An arginine stood out on the YqcC-like domain-containing protein from Photobacterium, a positive charge beside a hydrophobic patch on a largely helical surface. The starting antibody Fv reached from this arginine to a pair of glutamates. All structures and binding changes described here were computational predictions, not experimental observations.

Target sequence: MDCYEKTTHLLARLEQQLRAQGLWQHSPPSEEALASTEPFAIDTLTCAEWLQWIFLPRMYHLIEERLMLPTQFNIYPYVEESARLEPELAAVLPLIAELDDWLGGANQ

Starting Fv: VH: QVQLVQSGAEVKKPGASVKVSCKASGYTFTNQLINWMRQAPGQGLEWMGWISANRGKTTYADKFQGRVTFTLDTSISTAYMELSRLRSDDTAVYYCARLYWLYRMLLYWGQGTLVTVSS VL: DVVMTQSPLSLPVTLGQPASISCRSSQSLMDIFNLNFLHWYLQKPGQSPQLLIYLASNRASGVPDRFSGSGSGTDFTLKISRVEAEDVGVYYCMQSIQIPLTFGQGTKLEIK

Folding the sequences together gives this model.
Amino acid sequence: MDCYEKTTHLLARLEQQLRAQGLWQHSPPSEEALASTEPFAIDTLTCAEWLQWIFLPRMYHLIEERLMLPTQFNIYPYVEESARLEPELAAVLPLIAELDDWLGGANQ
Amino acid sequence: QVQLVQSGAEVKKPGASVKVSCKASGYTFTNQLINWMRQAPGQGLEWMGWISANRGKTTYADKFQGRVTFTLDTSISTAYMELSRLRSDDTAVYYCARLYWLYRMLLYWGQGTLVTVSS
Amino acid sequence: DVVMTQSPLSLPVTLGQPASISCRSSQSLMDIFNLNFLHWYLQKPGQSPQLLIYLASNRASGVPDRFSGSGSGTDFTLKISRVEAEDVGVYYCMQSIQIPLTFGQGTKLEIK
């Protein structure tokens, strides 16, 4: 299974979980909020919004264009901390850990 | 097709103000980030800031803070840049452009508006 | 502010020969995903700038494959493998890792 196929599978499961937990929005945030230069858009987006509107679209675009996937990142701590305010996020934590391990290991 | 059409060239005296318009053809004008850049003759590009078509929230580059004002008229899908207290070194072509938020890329540019400041 | 420095500022090239443009930033342009928020634009004579390369190495739609971008962190390069007459203009790098957005000084490519 190539790296794009496995990554697509993990992202599809993340989207599925966000929907199942009622965290999936039907209308996007403003483009000003989406264009934030702060890490995780922490000044303008919730963690669930960041996953849906920044992380997933960016990853899907990289996969579709066969571009280099991100490496050497760790989003689990941010999602875990955010679950204190959005308890429904706890359900995605195992998938986030799997994504972090997979993408971090893709450098190897 | 997204198009940005700017107002025509202007000649101004030092101390005056100029207001450049940028009309968007697009279904989501109220959700776009409209950026303003300028380019002095024979020189490079300089970012002046942006305005959110959604709420009119503005961000100005520090160099222009206090002299530039971005506004909107959403009824005609138009953004405006007004630069006050003009100096001769404000002579430049002024561009509007739409930023694509995913990678903060300037994808669609207006044709440019020459502003000449001379005595 | 992030300072972007291009070299050379003037680049005369013989038709069919390669060209190379350097862009250096005063700080890293990498985000938490190791994506480099560095983009290349071409401003042809009498025209507005147009996007050539995004995220350091990705060609925009419709850009010929003789254009390539490379680099990471603070050092980036735009290459044209075989210069054509339509490539004449001024090339700019731009960073968007943070506001204010900043451009390099431009590299004027001319056919000699």
């Amino acid at each position: 299974m190539d790296c794009y196929e496995k990554t697509t599978h993990l992202l599809a499961r993340l989207e599925q979980q966000l929907r199942a937990q009622g965290l999936w929005q039907h209308s996007p945030p403003s483009e000003e909020a989406l264009a934030s230069t702060e890490p995780f858009a922490i000044d303008t987006l919730t963690c669930a919004e960041w996953l849906q509107w920044i992380f997933l679209p960016r990853m899907y675009h990289l996969i579709e264009e066969r571009l280099m996937l991100p490496t050497q990142f760790n989003i689990y701590p941010y999602v875990e901390e955010s679950a204190r305010l959005e308890p429904e996020l706890a359900a995605v934590l195992p998938l986030i850990a799997e994504l972090d391990d997979w993408l971090g290991g893709a450098n190897q | 097709q997204v198009q940005l059409v700017q107002s025509g060239a202007e000649v101004k005296k030092p101390g005056a103000s100029v207001k450049v318009s940028c009309k968007a053809s697009g279904y989501t004008f109220t959700n776009q980030l409209i950026n303003w850049m300028r380019q002095a003759p024979g020189q490079g590009l300089e970012w002046m800031g942006w305005i959110s078509a959604n709420r009119g929230k503005t961000t100005y580059a520090d160099k222009f803070q206090g002299r530039v004002t971005f506004t909107l008229d959403t009824s005609i899908s138009t953004a405006y840049m007004e630069l006050s207290r003009l100096r001769s070194d404000d002579t430049a072509v002024y561009y509007c452009a739409r930023l694509y938020w995913l990678y903060r890329m300037l994808l669609y540019w207006g044709q440019g508006t020459l502003v000449t400041v001379s005595s | 502010d992030v300072v972007m420095t291009q070299s050379p500022l003037s680049l005369p090239v013989t038709l069919g020969q390669p060209a190379s443009i350097s862009c250096r930033s005063s700080q890293s342009l990498m985000d938490i995903f190791n994506l480099n928020f560095l983009h290349w634009y071409l401003q042809k004579p009498g025209q507005s700038p147009q996007l050539l390369i995004y995220l350091a190495s990705n060609r925009a739609s419709g850009v010929p494959d003789r254009f390539s971008g490379s680099g990471s962190g603070t050092d980036f390069t735009l290459k044209i493998s075989r210069v054509e007459a339509e490539d004449v203009g001024v090339y700019y790098c731009m960073q968007s890792i943070q506001i204010p957005l900043t451009f390099g000084q431009g590299t004027k490519l001319e056919i000699k």

Numbering is sequential along each chain. Antibody residues carry VH or VL, while unprefixed residues, such as that arginine, R58, are the target's. Each mutant was made from and compared with the template, the best design so far.

## Mutant 1

VH L107A left predicted binding about the same. Neither side chain at this CDR-H3 position made steady target contact. A salt bridge appeared between VH R55 and E32, without evident benefit.

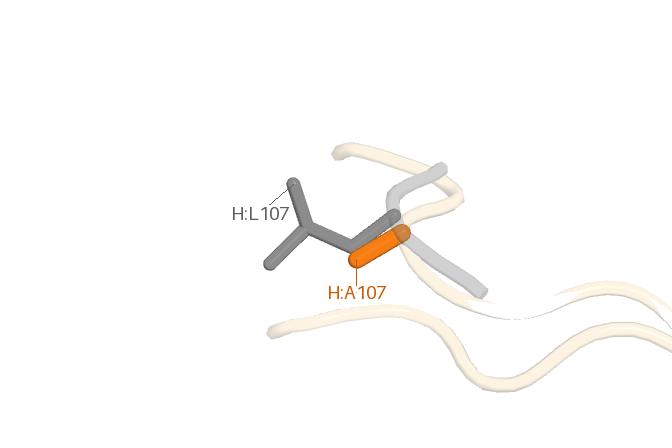
VH L107A, old side chain gray and new orange, with no target residue (blue in close-ups) near enough to draw. Each close-up shows one of several predicted models, with close polar atoms joined by dashes; the discussion ignores those that don't recur across predictions.

## Mutant 2

With VH Q32Y, VH K57R and VL D31Q, predicted binding was weaker. VH Y32 gained a backbone hydrogen bond to E31, and VH R57 preserved the salt bridge to E32. VL Q31 exchanged a salt bridge with R58 for a hydrogen bond to the T37 backbone, a plausible but unisolated cost.

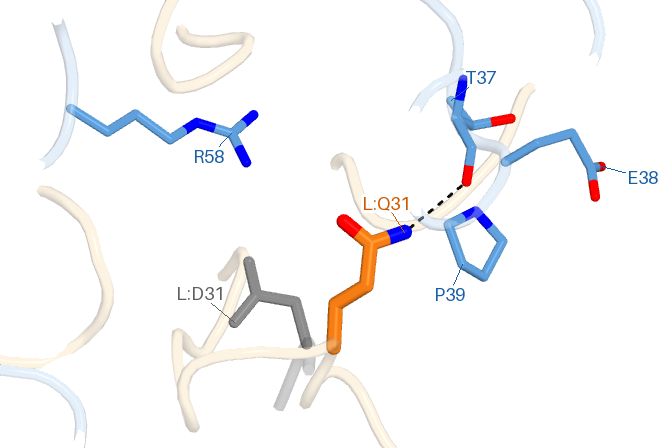
VL D31Q with T37, E38, P39 and R58.

## Mutant 3

VH T28S had a neutral predicted effect. Neither threonine nor serine at this CDR-H1 position engaged the target steadily.

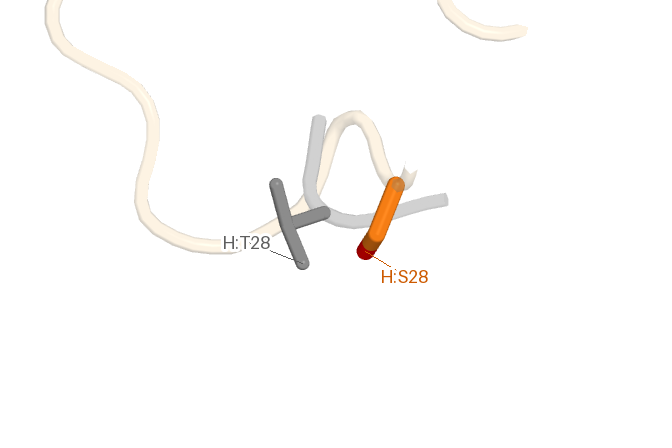
VH T28S, with no target residue in range.

## Mutant 4

VL L35D increased predicted affinity and entered the template. The CDR-L1 leucine had rested against R58 and L62. Aspartate kept the R58 packing and added a salt bridge, while VL F37 also settled against R58. Charge pairing apparently outweighed losses elsewhere, including the backbone hydrogen bond from VH L102 to R58.

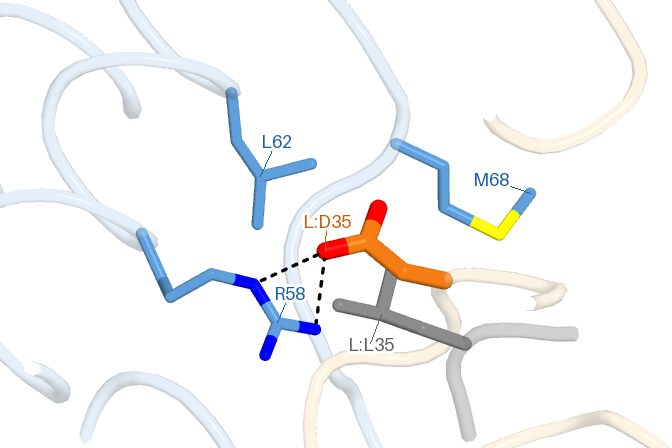
VL L35D with R58, L62 and M68.

## Mutant 5

When VH N31S, VL F33L and VL F37W were combined, computed binding went down. VH S31 largely let go of E31, and VL L33 lost W50 and M59 while gaining P70. VL W37 still lay against R58, but VL D35 no longer packed there. No single mutation could be blamed.

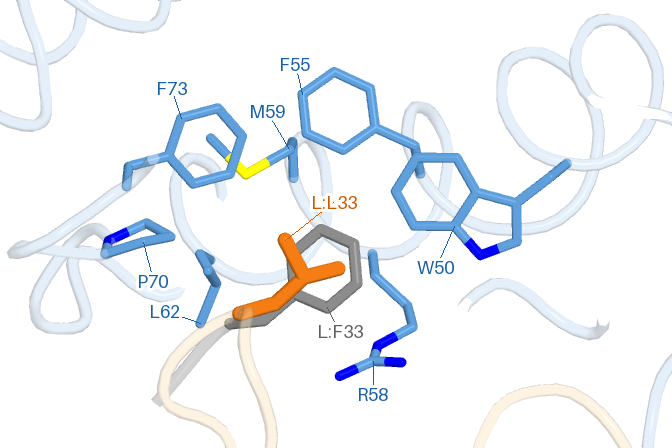
VL F33L with W50, F55, R58, M59, P70 and F73.

## Mutant 6

VH N54W, VH K57H and VL I99S had a negative predicted effect. VH W54 stayed against S30, and VL S99 remained marginal to T37. VH H57 replaced the salt bridge to E32 with a hydrogen bond, suggesting that a mostly neutral histidine suited this glutamate less than lysine did.

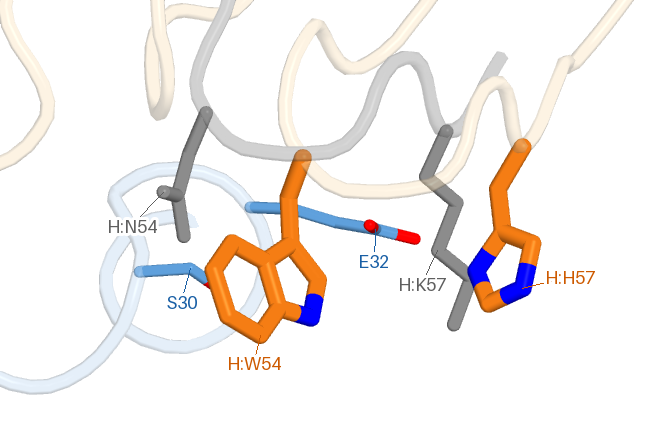
VH K57H and VH N54W with S30 and E32.

## Mutant 7

After VL F33V, predicted affinity was essentially unchanged. Valine retained F55 and R58 but gave up W50, M59 and F73. The ring's wider reach across the hydrophobic patch therefore seemed dispensable, although the template kept phenylalanine.

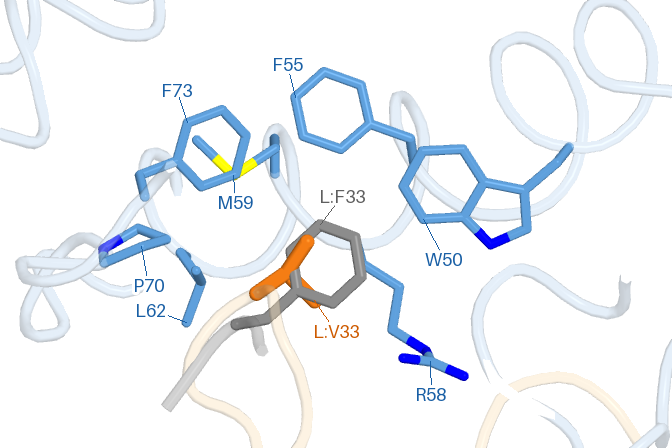
VL F33V with W50, F55, R58, M59 and F73.

## Mutant 8

VH Q32N, VH L33Y and VH W101L made predicted binding much weaker. No reliable pose emerged, so the new contacts were unknown. In the template, VH L33 had covered E31 and E32, and VH W101 had spanned E31, L34, A35, W53 and I54. Enlarging one while shrinking the other may have spoiled that fit.

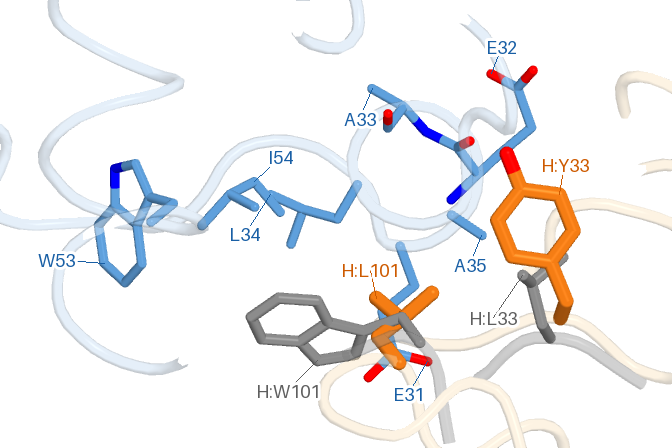
VH W101L and VH L33Y laid onto the template's pose, with E31, E32, L34, A35, W53 and I54.

## Mutant 9

With VH Q32L, computed binding held level. Leucine, like glutamine, only grazed E31, so the amide apparently contributed little.

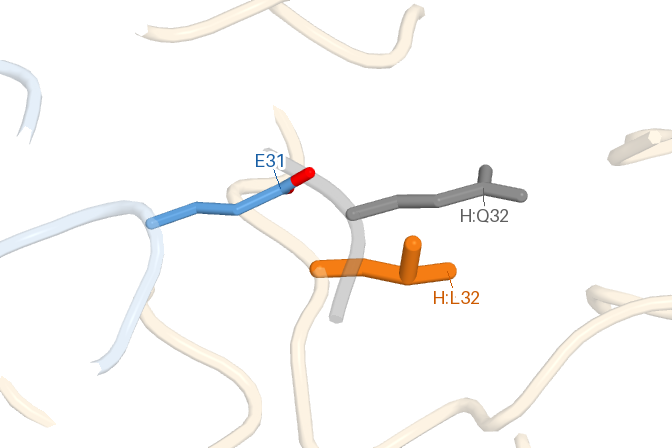
VH Q32L beside E31.

## Mutant 10

VH N54S, VH R55N and VH L107A gave stronger predicted binding, and all were carried forward. In CDR-H2, the smaller VH S54 eased away from S30, while VH N55 hydrogen-bonded to it, replacing an arginine without a steady partner. VH A107 remained out of contact and had been neutral alone, which pointed toward the CDR-H2 pair.

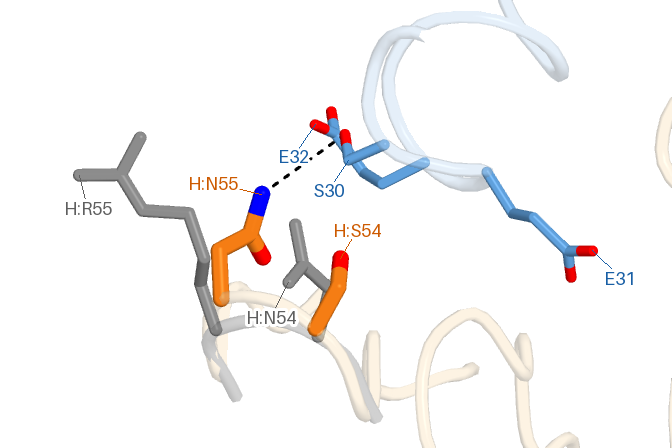
VH R55N and VH N54S with S30, E31 and E32.

## Mutant 11

For VH W101S, VH L102D and VL F33Y, predicted affinity decreased sharply. VH S101 hydrogen-bonded to E31 but lost the tryptophan's reach to W53 and I54. VH D102 abandoned P57 and R58, forming no salt bridge, and VL Y33 lost W50 and F73. Together, the polar replacements seemed poor substitutes for nonpolar packing.

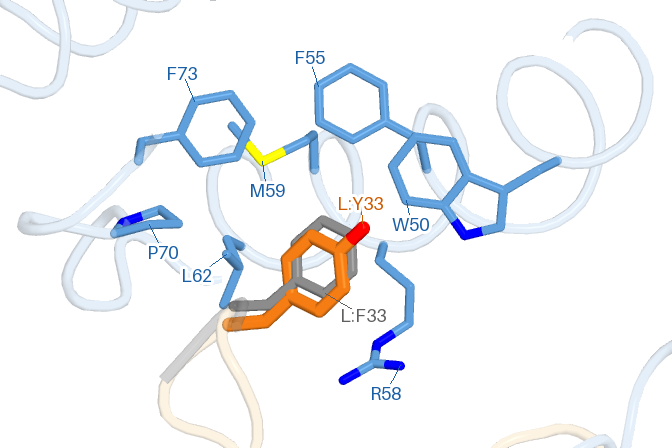
VL F33Y with W50, F55, R58, M59 and F73.

## Mutant 12

VH Q32I made no appreciable difference to predicted binding, and the template stayed as it was. The branched side chain merely brushed E31, as glutamine had.

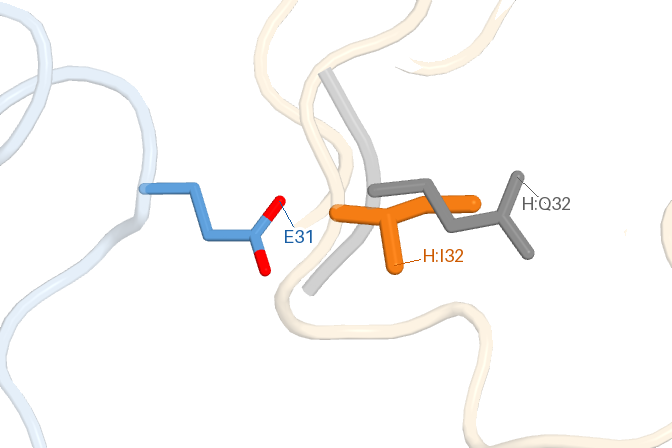
VH Q32I beside E31.

## Mutant 13

The predicted effect of VH T28S, VH S54H and VL N58H was negative. VH S28 stayed clear of the target, while VH H54 gained packing against S30 and VL H58 against L67. However, VH N55 lost its hydrogen bond to S30, perhaps crowded by its larger neighbor.

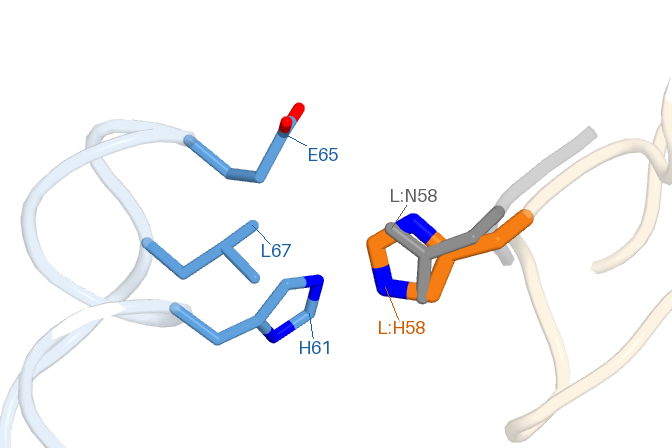
VL N58H with H61, E65 and L67.

## Mutant 14

With VH L99H, VL I32L and VL Q98Y, computed binding went down steeply. VL L32 lay against F40 instead of W50, VH H99 remained peripheral, and VL Y98 lost a faint touch on T37. VH W101 and VH R104 both stopped packing against A35, and VH N55 lost its bond to S30. These indirect losses suggested disturbed loop seating.

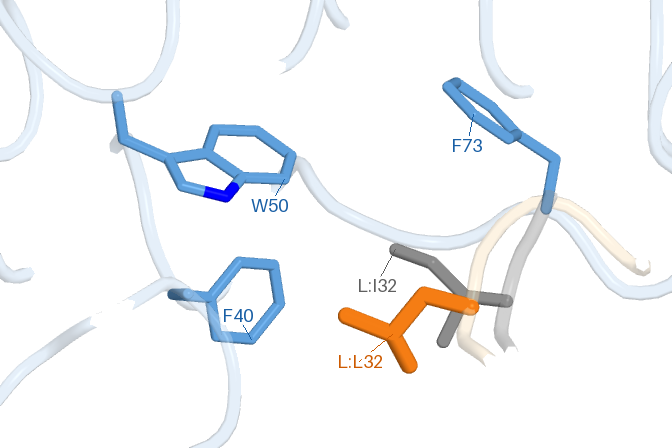
VL I32L with F40, W50 and F73.

## Mutant 15

VL F37E alone made predicted binding far weaker. Phenylalanine had lain against R58, whereas glutamate scarcely reached it, and VL D35 lost its packing there too. With VL D31 and VL D35 already nearby, another carboxylate probably added repulsion while removing the ring that supported the arginine.

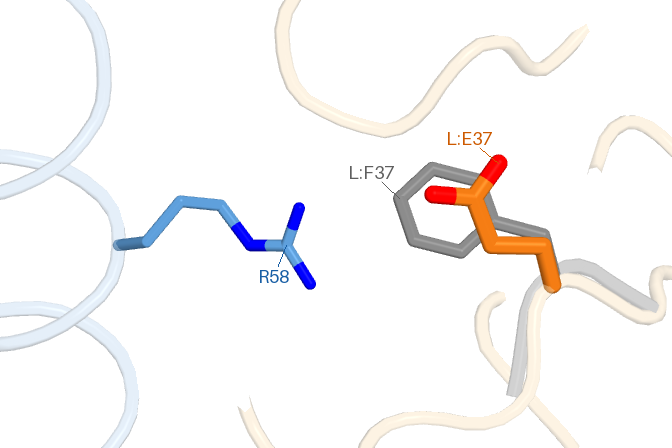
VL F37E beside R58.

## Mutant 16

VL I97T left predicted affinity roughly where it was. Both side chains only skimmed T37 from CDR-L3, leaving little contact to lose.

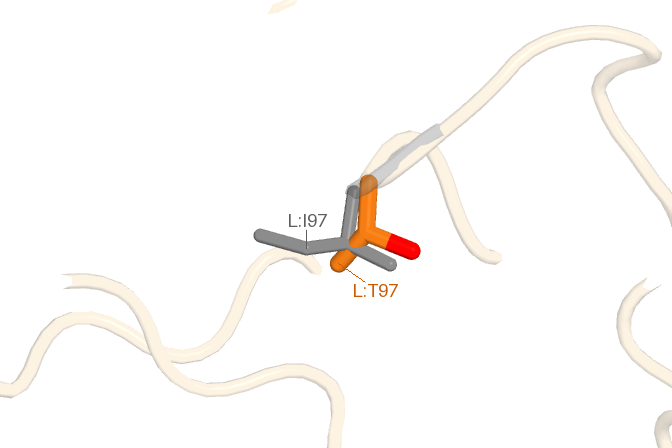
VL I97T, with no target residue near enough to draw.

## Mutant 17

On introducing VH Q32I, VL I99L and VL L101Y, computed binding went up, and this mutant became the template. VH I32 and VL L99 remained marginal to E31 and T37, respectively. VL Y101 now brushed A35, and VH W50 gained packing there. Since VH Q32I alone had been neutral, the CDR-L3 pair may have helped indirectly, by improving the fit around A35.

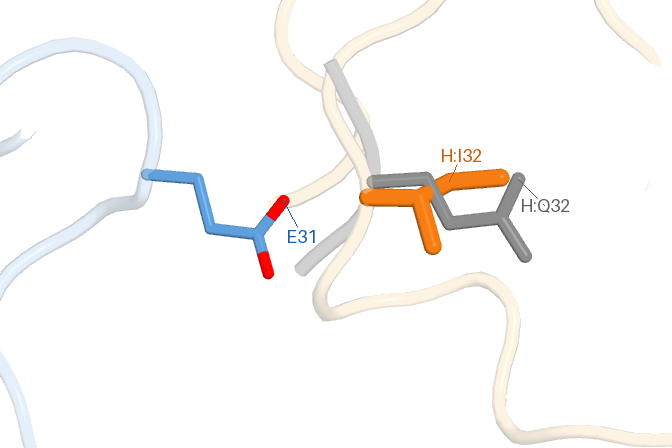
VH Q32I with E31.

## Mutant 18

VH R98H, VL L99H and VL Y101V decreased predicted affinity. VH H98 offered E31 a hydrogen bond in place of a salt bridge, VL V101 lost the light touch on A35, and VL H99 stayed marginal to T37. Either loss could have contributed.

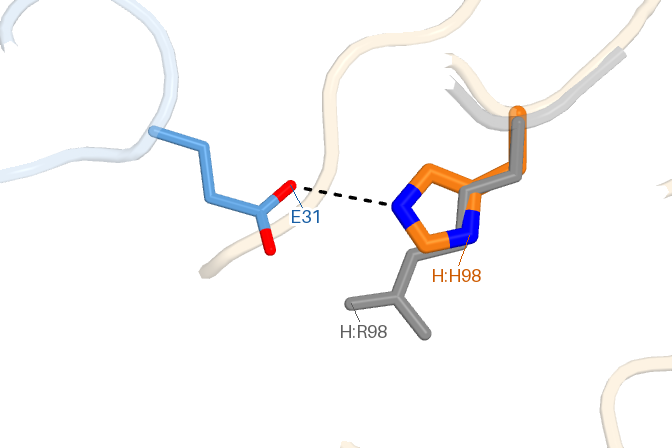
VH R98H beside E31.

## The resulting interface

Mutant 17 was the best design overall, with a confidently modelled interface and much stronger predicted binding than the start. It carried VH Q32I, VH N54S, VH R55N, VH L107A, VL L35D, VL I99L and VL L101Y.

Final Fv: VH: QVQLVQSGAEVKKPGASVKVSCKASGYTFTNILINWMRQAPGQGLEWMGWISASNGKTTYADKFQGRVTFTLDTSISTAYMELSRLRSDDTAVYYCARLYWLYRMLAYWGQGTLVTVSS VL: DVVMTQSPLSLPVTLGQPASISCRSSQSLMDIFNDNFLHWYLQKPGQSPQLLIYLASNRASGVPDRFSGSGSGTDFTLKISRVEAEDVGVYYCMQSIQLPYTFGQGTKLEIK

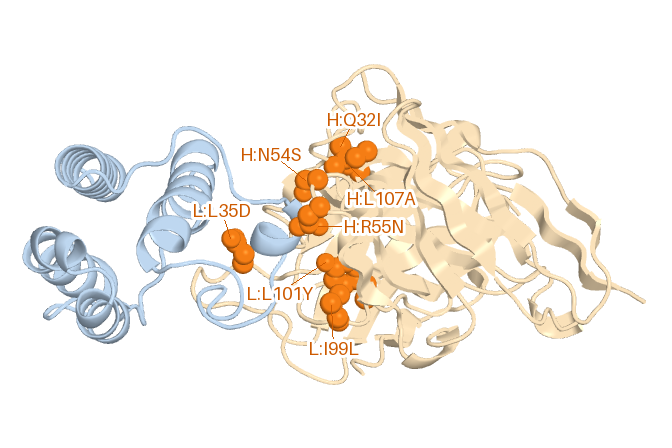
The final complex, target pale blue and binder pale orange, with side chains that differ from the start as orange spheres.

The predictions favored surrounding R58 with both charge and packing: aspartates at VL 31 and VL 35, phenylalanine at VL 37, and VH L102 and VH Y103 alongside. Single mutations supported this most directly at VL 35 and VL 37. The neighboring hydrophobic patch took VL I32 and either phenylalanine or valine at VL 33.

At the acidic end, where the evidence came from combined mutations, the predictions favored VH R98 against E31, VH K57 against E32, and nonpolar packing from VH L33 and the broad VH W101. Small polar residues suited VH 54 and VH 55, although the hydrogen bond to S30 was not among the final contacts. The changes to avoid were an acid at VL 37 and combinations that shrank VH W101, loosened packing around A35 or traded salt bridges for neutral hydrogen bonds.